A phenylalanine sits at the heart of this binding site, on a helix where greasy side chains are flanked by lysine and arginine. It belongs to our target, a transposase IS30-like HTH domain-containing protein from Flavobacteriaceae.

Target sequence: MVRKKNRRLTLKERVQIETLLQQNKTKAYIAKTLNRSRSTITREVNKWVQSHKDTYAAELANWNAKDNDLNKRNTDKISIHKKLRMYVFKGLLSQWTPKQIAGKIKLEYPNDPIMSISHESIYRYIYTKSQASLNKNSSNY

The starting minibinder, 73 residues long: MSRYERLYREFRRLQERDPEEGFERYKERLRREMAEDDPDADPDDEDALLDLLEDLLAEIFMRHPELFRRLEQ

The predicted pose of the binder on its target:
């Protein structure tokens, strides 16, 4: 019996979820439309509803799913190396995207193996820290 | 308004006035803030400055999760 060929939601499917929710479609309707179980859709939507402007953000949900798949095996290179840390923080405060930060670092420090970082690692770093901050603020206030 | 929201608005003002030196001026502002919080603190403590910047960024992204959409290209 070949059944449990489970696959994670794709970006296309997450965009469809976002669009159908904006059209006030039910989670049951969305599940039928995407040929997914209702529990899959309910878990996805409930997990990521946190915006005061918007209920579900497909790009952020897709990014978080990719990060979880990678097992976030580490590597807090940003946390270990002060010069890299400071540069990344300057970039984030300056409203640069992770891709811009990673590219600017490579351009400015082309021969320094410590001063290199992928845009995915920057994204994971700030996402992880923001979630840790959320957990602290939600404990007994 | 939280301490971190106030400090972030201060950075935005400094950066708008002086895009080239705004971050360096902001670091000096943060060092003064730390010295007011703890008079025994070493004003040149880079680890403390990095920790404050990290807390600031974490708070901003926690309060404004829509900023993550901007990071996807």
């Amino acid at each position: 019996m070949v059944r449990k060929k489970n696959r994670r939601l794709t970006l296309k499917e997450r965009v469809q979820i976002e669009t159908l929710l904006q059209q006030n479609k039910t989670k049951a309707y969305i599940a039928k439309t995407l040929n997914r179980s209702r529990s899959t859709i309910t878990r996805e939507v409930n997990k990521w509803v946190q915006s005061h402007k918007d209920t579900y953000a497909a790009e952020l949900a897709n990014w978080n799913a990719k990060d979880n798949d990678l097992n976030k095996r580490n590597t807090d290179k940003i946390s270990i190396h002060k010069k890299l840390r400071m540069y990344v923080f300057k970039g984030l405060l300056s409203q640069w995207t992770p891709k811009q930060i990673a590219g600017k670092i490579k351009l400015e420090y082309p021969n320094d193996p410590i001063m290199s970082i992928s845009h995915e690692s920057i994204y994971r770093y700030i996402y992880t820290k923001s979630q840790a901050s959320l957990n602290k603020n939600s404990s007994n206030y | 308004m939280s301490r971190y929201e106030r400090l972030y608005r201060e950075f935005r003002r400094l950066q708008e006035r002086d895009p080239e030196e705004g971050f360096e001026r902001y670091k000096e502002r943060l060092r003064r803030e730390m010295a007011e919080d703890d008079p025994d603190a070493d004003p040149d403590d880079e680890d403390a400055l990095l920790d404050l910047l990290e807390d600031l960024l974490a708070e901003i992204f926690m309060r404004h999760p829509e900023l993550f959409r901007r990071l996807e290209q």

Every structure and binding outcome here is a prediction, and none is an experimental finding.

The binder lays its third helix across that phenylalanine, target F89. Its first two helices meet the target between M86 and Q95, while its fourth reaches toward target Y123. Each round edits the incumbent, the best design so far.

## Round 1: Q15→M/F61→Y

Q: Would Q15→M/F61→Y be a gain or a loss for binding?

A: A predicted gain, and both edits carry forward. In helix 3, binder Y61 still rests against target I126, and its added hydroxyl hydrogen-bonds to the backbone of target L92. In helix 1, binder position 15 goes from grazing target S94 to grazing K90. The hydrogen bond is a tempting explanation, but neither edit is tested alone.

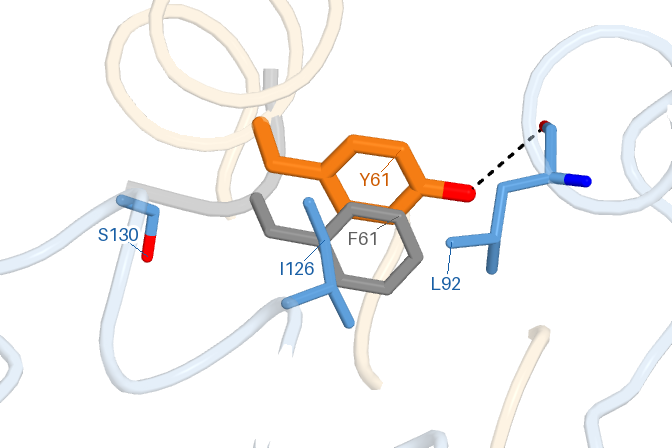
F61→Y, with the old side chain in gray, the new one in orange, and target L92, I126 and S130 in blue. Each close-up shows one of several predicted models, with close polar atoms joined by dashes; the text goes by what most predictions agree on, which may be fewer bonds.

## Round 2: E54→V/L71→V

Q: Would the E54→V/L71→V variant outcompete the incumbent?

A: No, it is predicted to lose badly. Binder E54 forms salt bridges with target R85 and K129, hydrogen-bonds to Y125 and leans on F89. Binder L71 sits against target P98 and Y123. Valine is shorter than both and uncharged, but the variant cannot be placed reliably, and the blame cannot be divided.

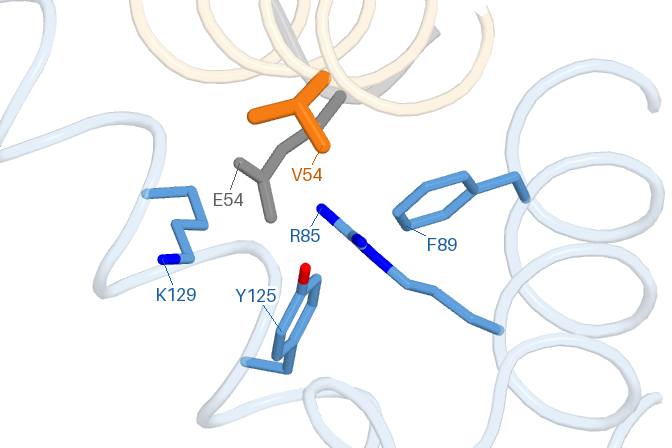
E54→V, overlaid on the earlier design's pose, with target R85, F89, Y125 and K129.

## Round 3: F23→H/A58→Q

Q: How would binding shift with F23→H/A58→Q?

A: It is expected to weaken sharply. Binder F23 lies against target M86 and K90, and binder A58 against target K129. No trustworthy pose emerges for the variant. Histidine may be too polar for the first spot, or glutamine too large for the second.

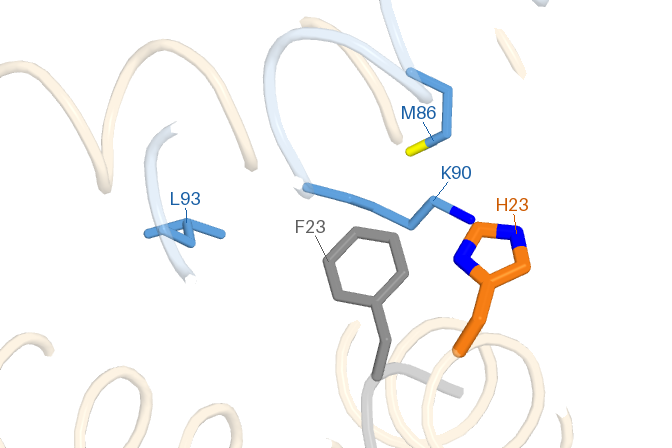
F23→H beside target M86, K90 and L93.

## Round 4: F23→Y

Q: What's the likely effect of F23→Y?

A: A large loss in predicted binding. The ring keeps its contacts with target M86 and K90 and adds a hydrogen bond to the M86 backbone. However, the binder shifts, and its D51 and E54 lose their salt bridges to target R85. Making room for the hydroxyl seems to cost more than the new bond repays.

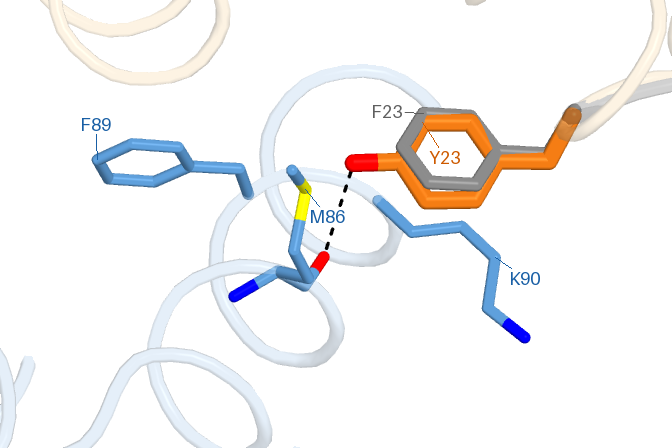
F23→Y near target M86, F89 and K90, with the old binder overlaid on the new pose.

## Round 5: L56→E

Q: Does L56→E give the target a stronger partner than the incumbent?

A: No, a weaker one, as modelled. Binder L56 nestles against target L93, whereas glutamate finds no lasting contact. A charged group is presumably a poor substitute where leucine meets leucine.

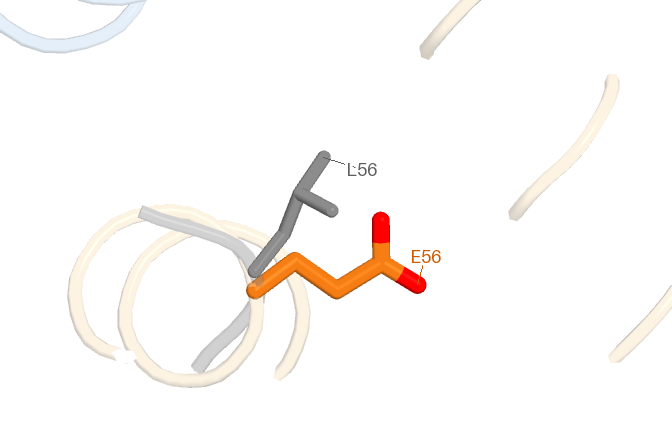
L56→E, with the old binder overlaid on the new pose and no target residue near enough to draw.

## Round 6: L57→M

Q: Is L57→M a gain or a loss?

A: A predicted loss. Binder L57 fits against target F89, L92 and L93. Methionine gives up L93 and reaches target Y125 and I126, while binder F68 loses touch with target Y123 and I126. Both side chains are hydrophobic, so leucine's branched shape may be what matters.

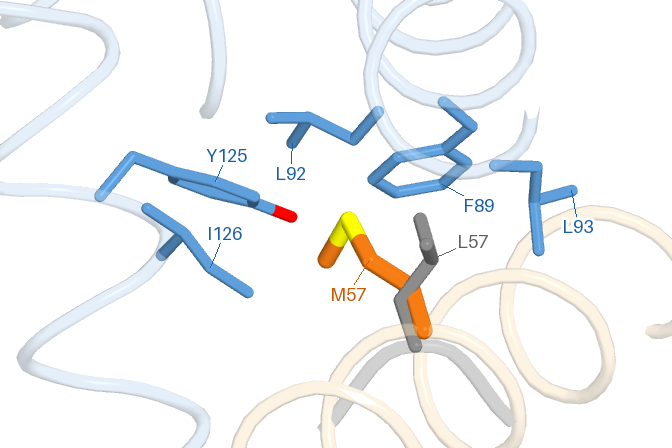
L57→M among target F89, L92, L93, Y125 and I126.

## Round 7: D55→S/M62→A

Q: Would D55→S/M62→A beat the incumbent to the target?

A: Plausibly not; they look evenly matched in the prediction, and the incumbent stays. Binder position 55 has no persistent target contact either way. At binder position 62, alanine still touches target S130 and L134 but no longer S133. Methionine's length appears dispensable, unless the edits offset each other.

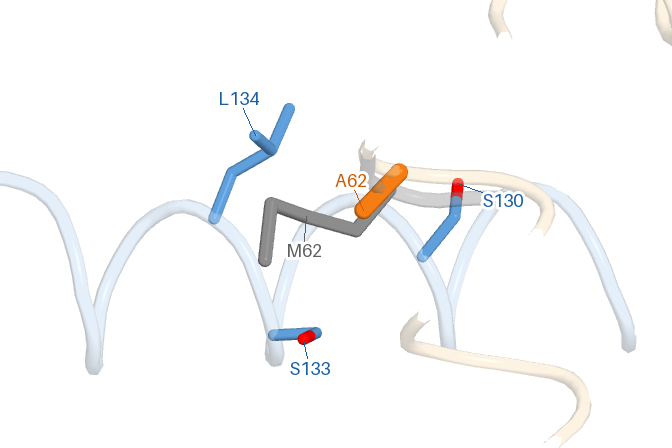
M62→A near target S130, S133 and L134, with the old binder overlaid on the new pose.

## Round 8: E54→I/M62→F

Q: How would binding change if the binder took on E54→I/M62→F?

A: It is predicted to fall steeply, and no dependable pose is found. Isoleucine cannot replace binder E54's salt bridges to target R85 and K129. Phenylalanine also brings a rigid ring to where binder M62 meets target S130, S133 and L134, so either edit could contribute.

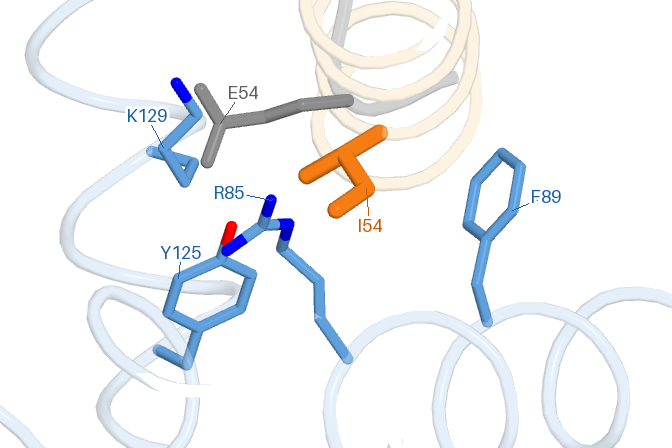
E54→I with target R85, F89, Y125 and K129.

## Round 9: L50→F

Q: What is L50→F likely to do?

A: Weaken predicted binding greatly. Phenylalanine touches the same target residues as leucine: K82, R85, M86 and F89. Elsewhere, though, binder D51 loses its salt bridge to target R85, and binder A58 and F68 part from target K129 and Y127, respectively. The bigger ring may keep the rest of the interface from seating properly.

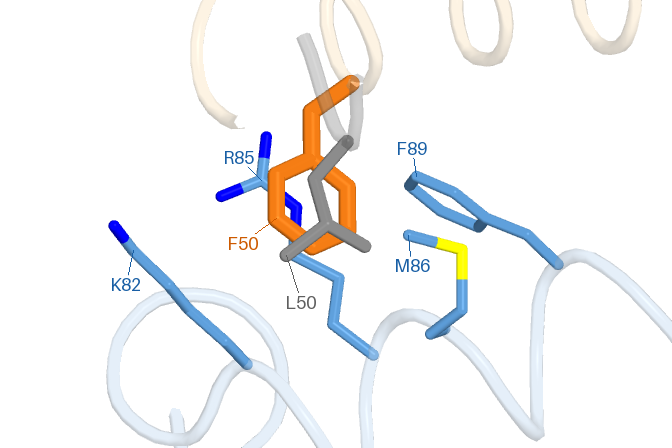
L50→F against target K82, R85, M86 and F89.

## Round 10: E54→Y

Q: Does E54→Y make the binder a stronger partner?

A: No, it is predicted to make a far weaker one. The variant has no reliable pose to inspect, but this time the edit stands alone. Tyrosine can hydrogen-bond, yet it is bulky and neutral, probably a poor match for the positive charges of target R85 and K129.

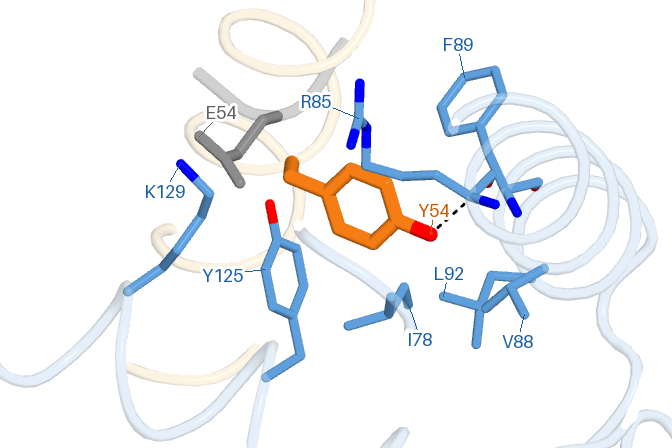
E54→Y amid target residues including R85, F89, Y125 and K129.

## Round 11: E54→D

Q: Would E54→D count as a gain or a loss?

A: A large predicted loss. Aspartate keeps the salt bridges to target R85 and K129, the hydrogen bond to Y125 and the contact with F89, so the local contacts don't explain it. Farther away, binder M62 loses target S130 and binder F68 loses target Y123. Perhaps a side chain one carbon shorter reaches its partners only by straining the wider fit.

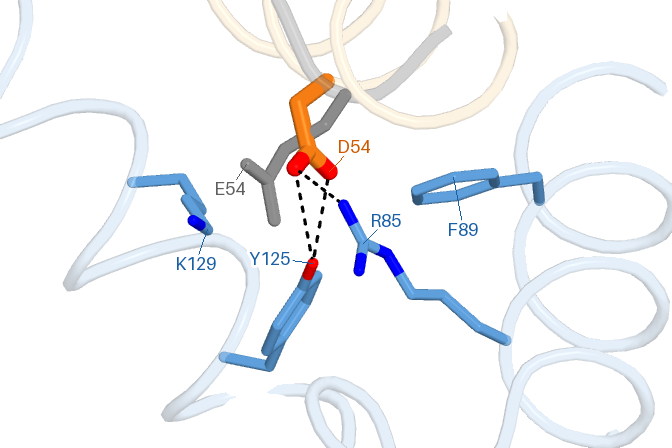
E54→D with target R85, F89, Y125 and K129.

## Round 12: L57→P

Q: Could the L57→P variant outcompete the incumbent?

A: No, it is expected to lose. Proline keeps target F89 but trades L92 and L93 for I126 and K129. The binder moves, and its D51 and E54 separate from target R85. Proline lacks the backbone hydrogen that helps hold a helix together, so it may also distort helix 3.

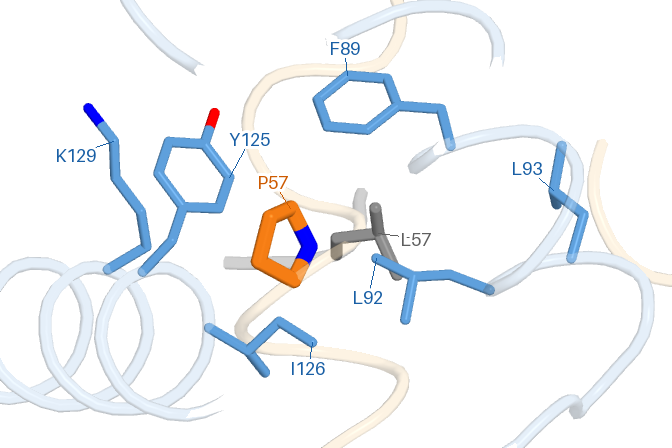
L57→P among target F89, L92, L93, Y125, I126 and K129.

## Round 13: R12→Q

Q: How would binding respond to R12→Q?

A: It is predicted to strengthen, and this variant becomes the incumbent. Arginine and glutamine at this helix 1 position both merely brush target Q95, and binder E20 now sits near the like-charged target E108. These contacts don't explain the gain. One guess is that shedding a positive charge helps against a target rich in lysine and arginine.

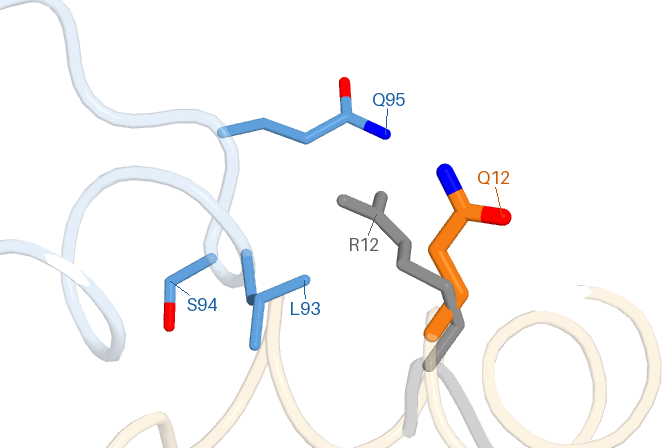
R12→Q near target L93, S94 and Q95.

## Round 14: M62→Q

Q: What effect should we expect from M62→Q?

A: A loss in modelled binding. Glutamine stays against target L134 and replaces methionine's nonpolar contacts at S130 and S133 with hydrogen bonds to S133 and N137. Meanwhile, binder M15 leaves target L93, and binder P19 leaves target S94 and W96. The new bonds may earn little, since glutamine must give up bonds to water to form them.

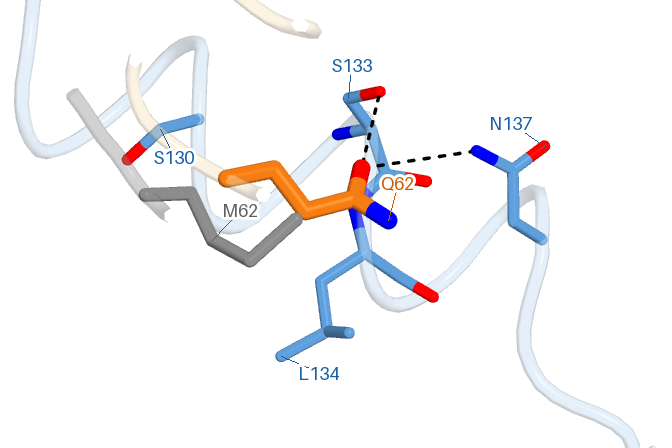
M62→Q beside target S130, S133, L134 and N137.

## Round 15: F23→E/R70→Q

Q: Does F23→E/R70→Q offer the target a stronger partner?

A: No, a much weaker one by prediction. In the current incumbent, F23 covers target M86, F89, K90 and L93. Glutamate retains only K90, forming a salt bridge but also approaching the negative target E108. Binder position 70 swaps its hydrogen bonds with target Q95 for a contact with Y123, and the pose changes. Either loss could matter.

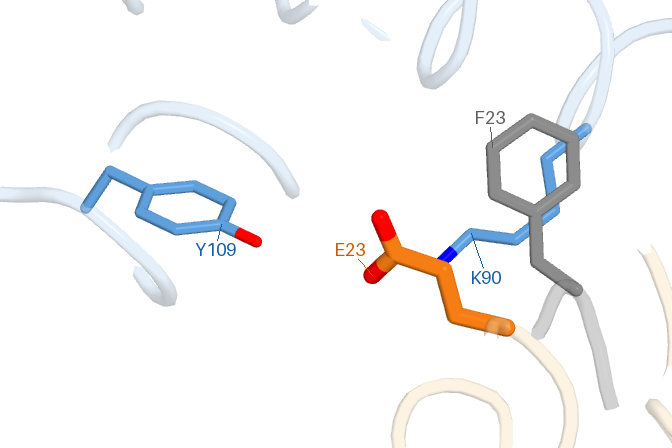
F23→E near target K90 and Y109, with the old binder overlaid on the new pose.

## Round 16: M62→Q/E72→R

Q: Is M62→Q/E72→R a gain or a loss for binding?

A: A computed loss. Binder Q62 hydrogen-bonds to target S133 and the L134 backbone. Binder E72 rests on target Y123 and hydrogen-bonds to it, whereas arginine forms a salt bridge with target E18 instead. Since M62→Q already loses alone, we learn only that E72→R does not rescue it.

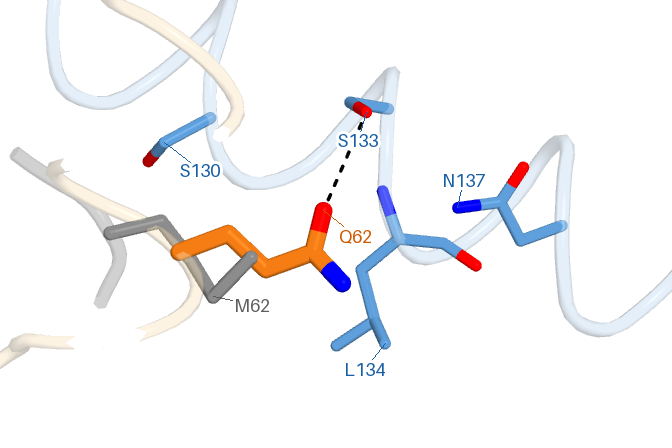
M62→Q with target S130, S133, L134 and N137.

## Round 17: A41→V/E72→R

Q: Would A41→V/E72→R win the target from the incumbent?

A: No, the prediction has it losing. Binder position 41, in a loop, makes no stable target contact before or after. Binder R72 gives up glutamate's hold on target Y123 and finds no steady replacement. That is a plausible cause, though valine could also disturb the loop.

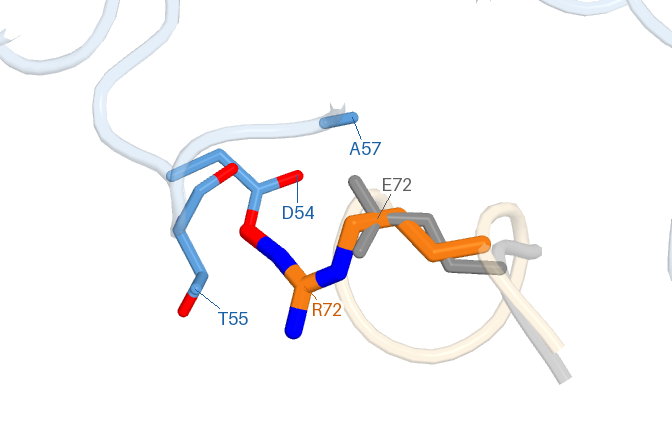
E72→R near target D54, T55 and A57, with the old binder overlaid on the new pose.

## What this target wants

The best design overall carries R12→Q/Q15→M/F61→Y: MSRYERLYREFQRLMERDPEEGFERYKERLRREMAEDDPDADPDDEDALLDLLEDLLAEIYMRHPELFRRLEQ

It is predicted to bind far better than the starting design, and its interface is modelled with confidence.

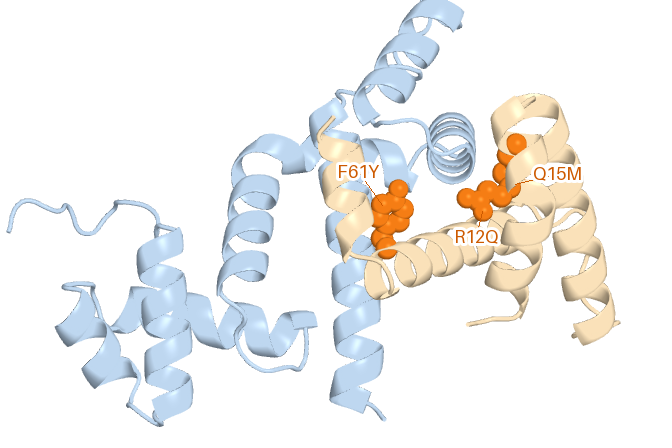
The final complex, with the target in pale blue, the binder in pale orange, and side chains changed from the start as orange spheres.

The predictions favor a binder anchored by helix 3, with leucines at 50, 53 and 57 around target F89 and acidic residues facing the nearby positive charges. Binder D47 pairs with target K82, and binder D51 with target R85. Binder position 54 appears to need both glutamate's charge and its reach to engage target R85, Y125 and K129, since even aspartate fares far worse.

Around that anchor, they favor phenylalanine at binder position 23, leucine at 56 and a nonpolar residue at 62, where alanine may suffice. In helix 4, binder F68, L71 and E72 gather around target Y123 while binder R70 hydrogen-bonds to target Q95, though none of these is tested alone.

The predicted gains come from outside the central patch: glutamine at binder position 12, and methionine at 15 together with tyrosine at 61. The Y61 hydrogen bond is absent from the final model, so it is an uncertain thing to design around.

On the binder, the predictions argue against extra bulk at 23 or 50, a negative charge at 56, methionine or proline at 57, and glutamine at 62. They also favor preserving the fit of the whole interface over adding a local hydrogen bond that disturbs it.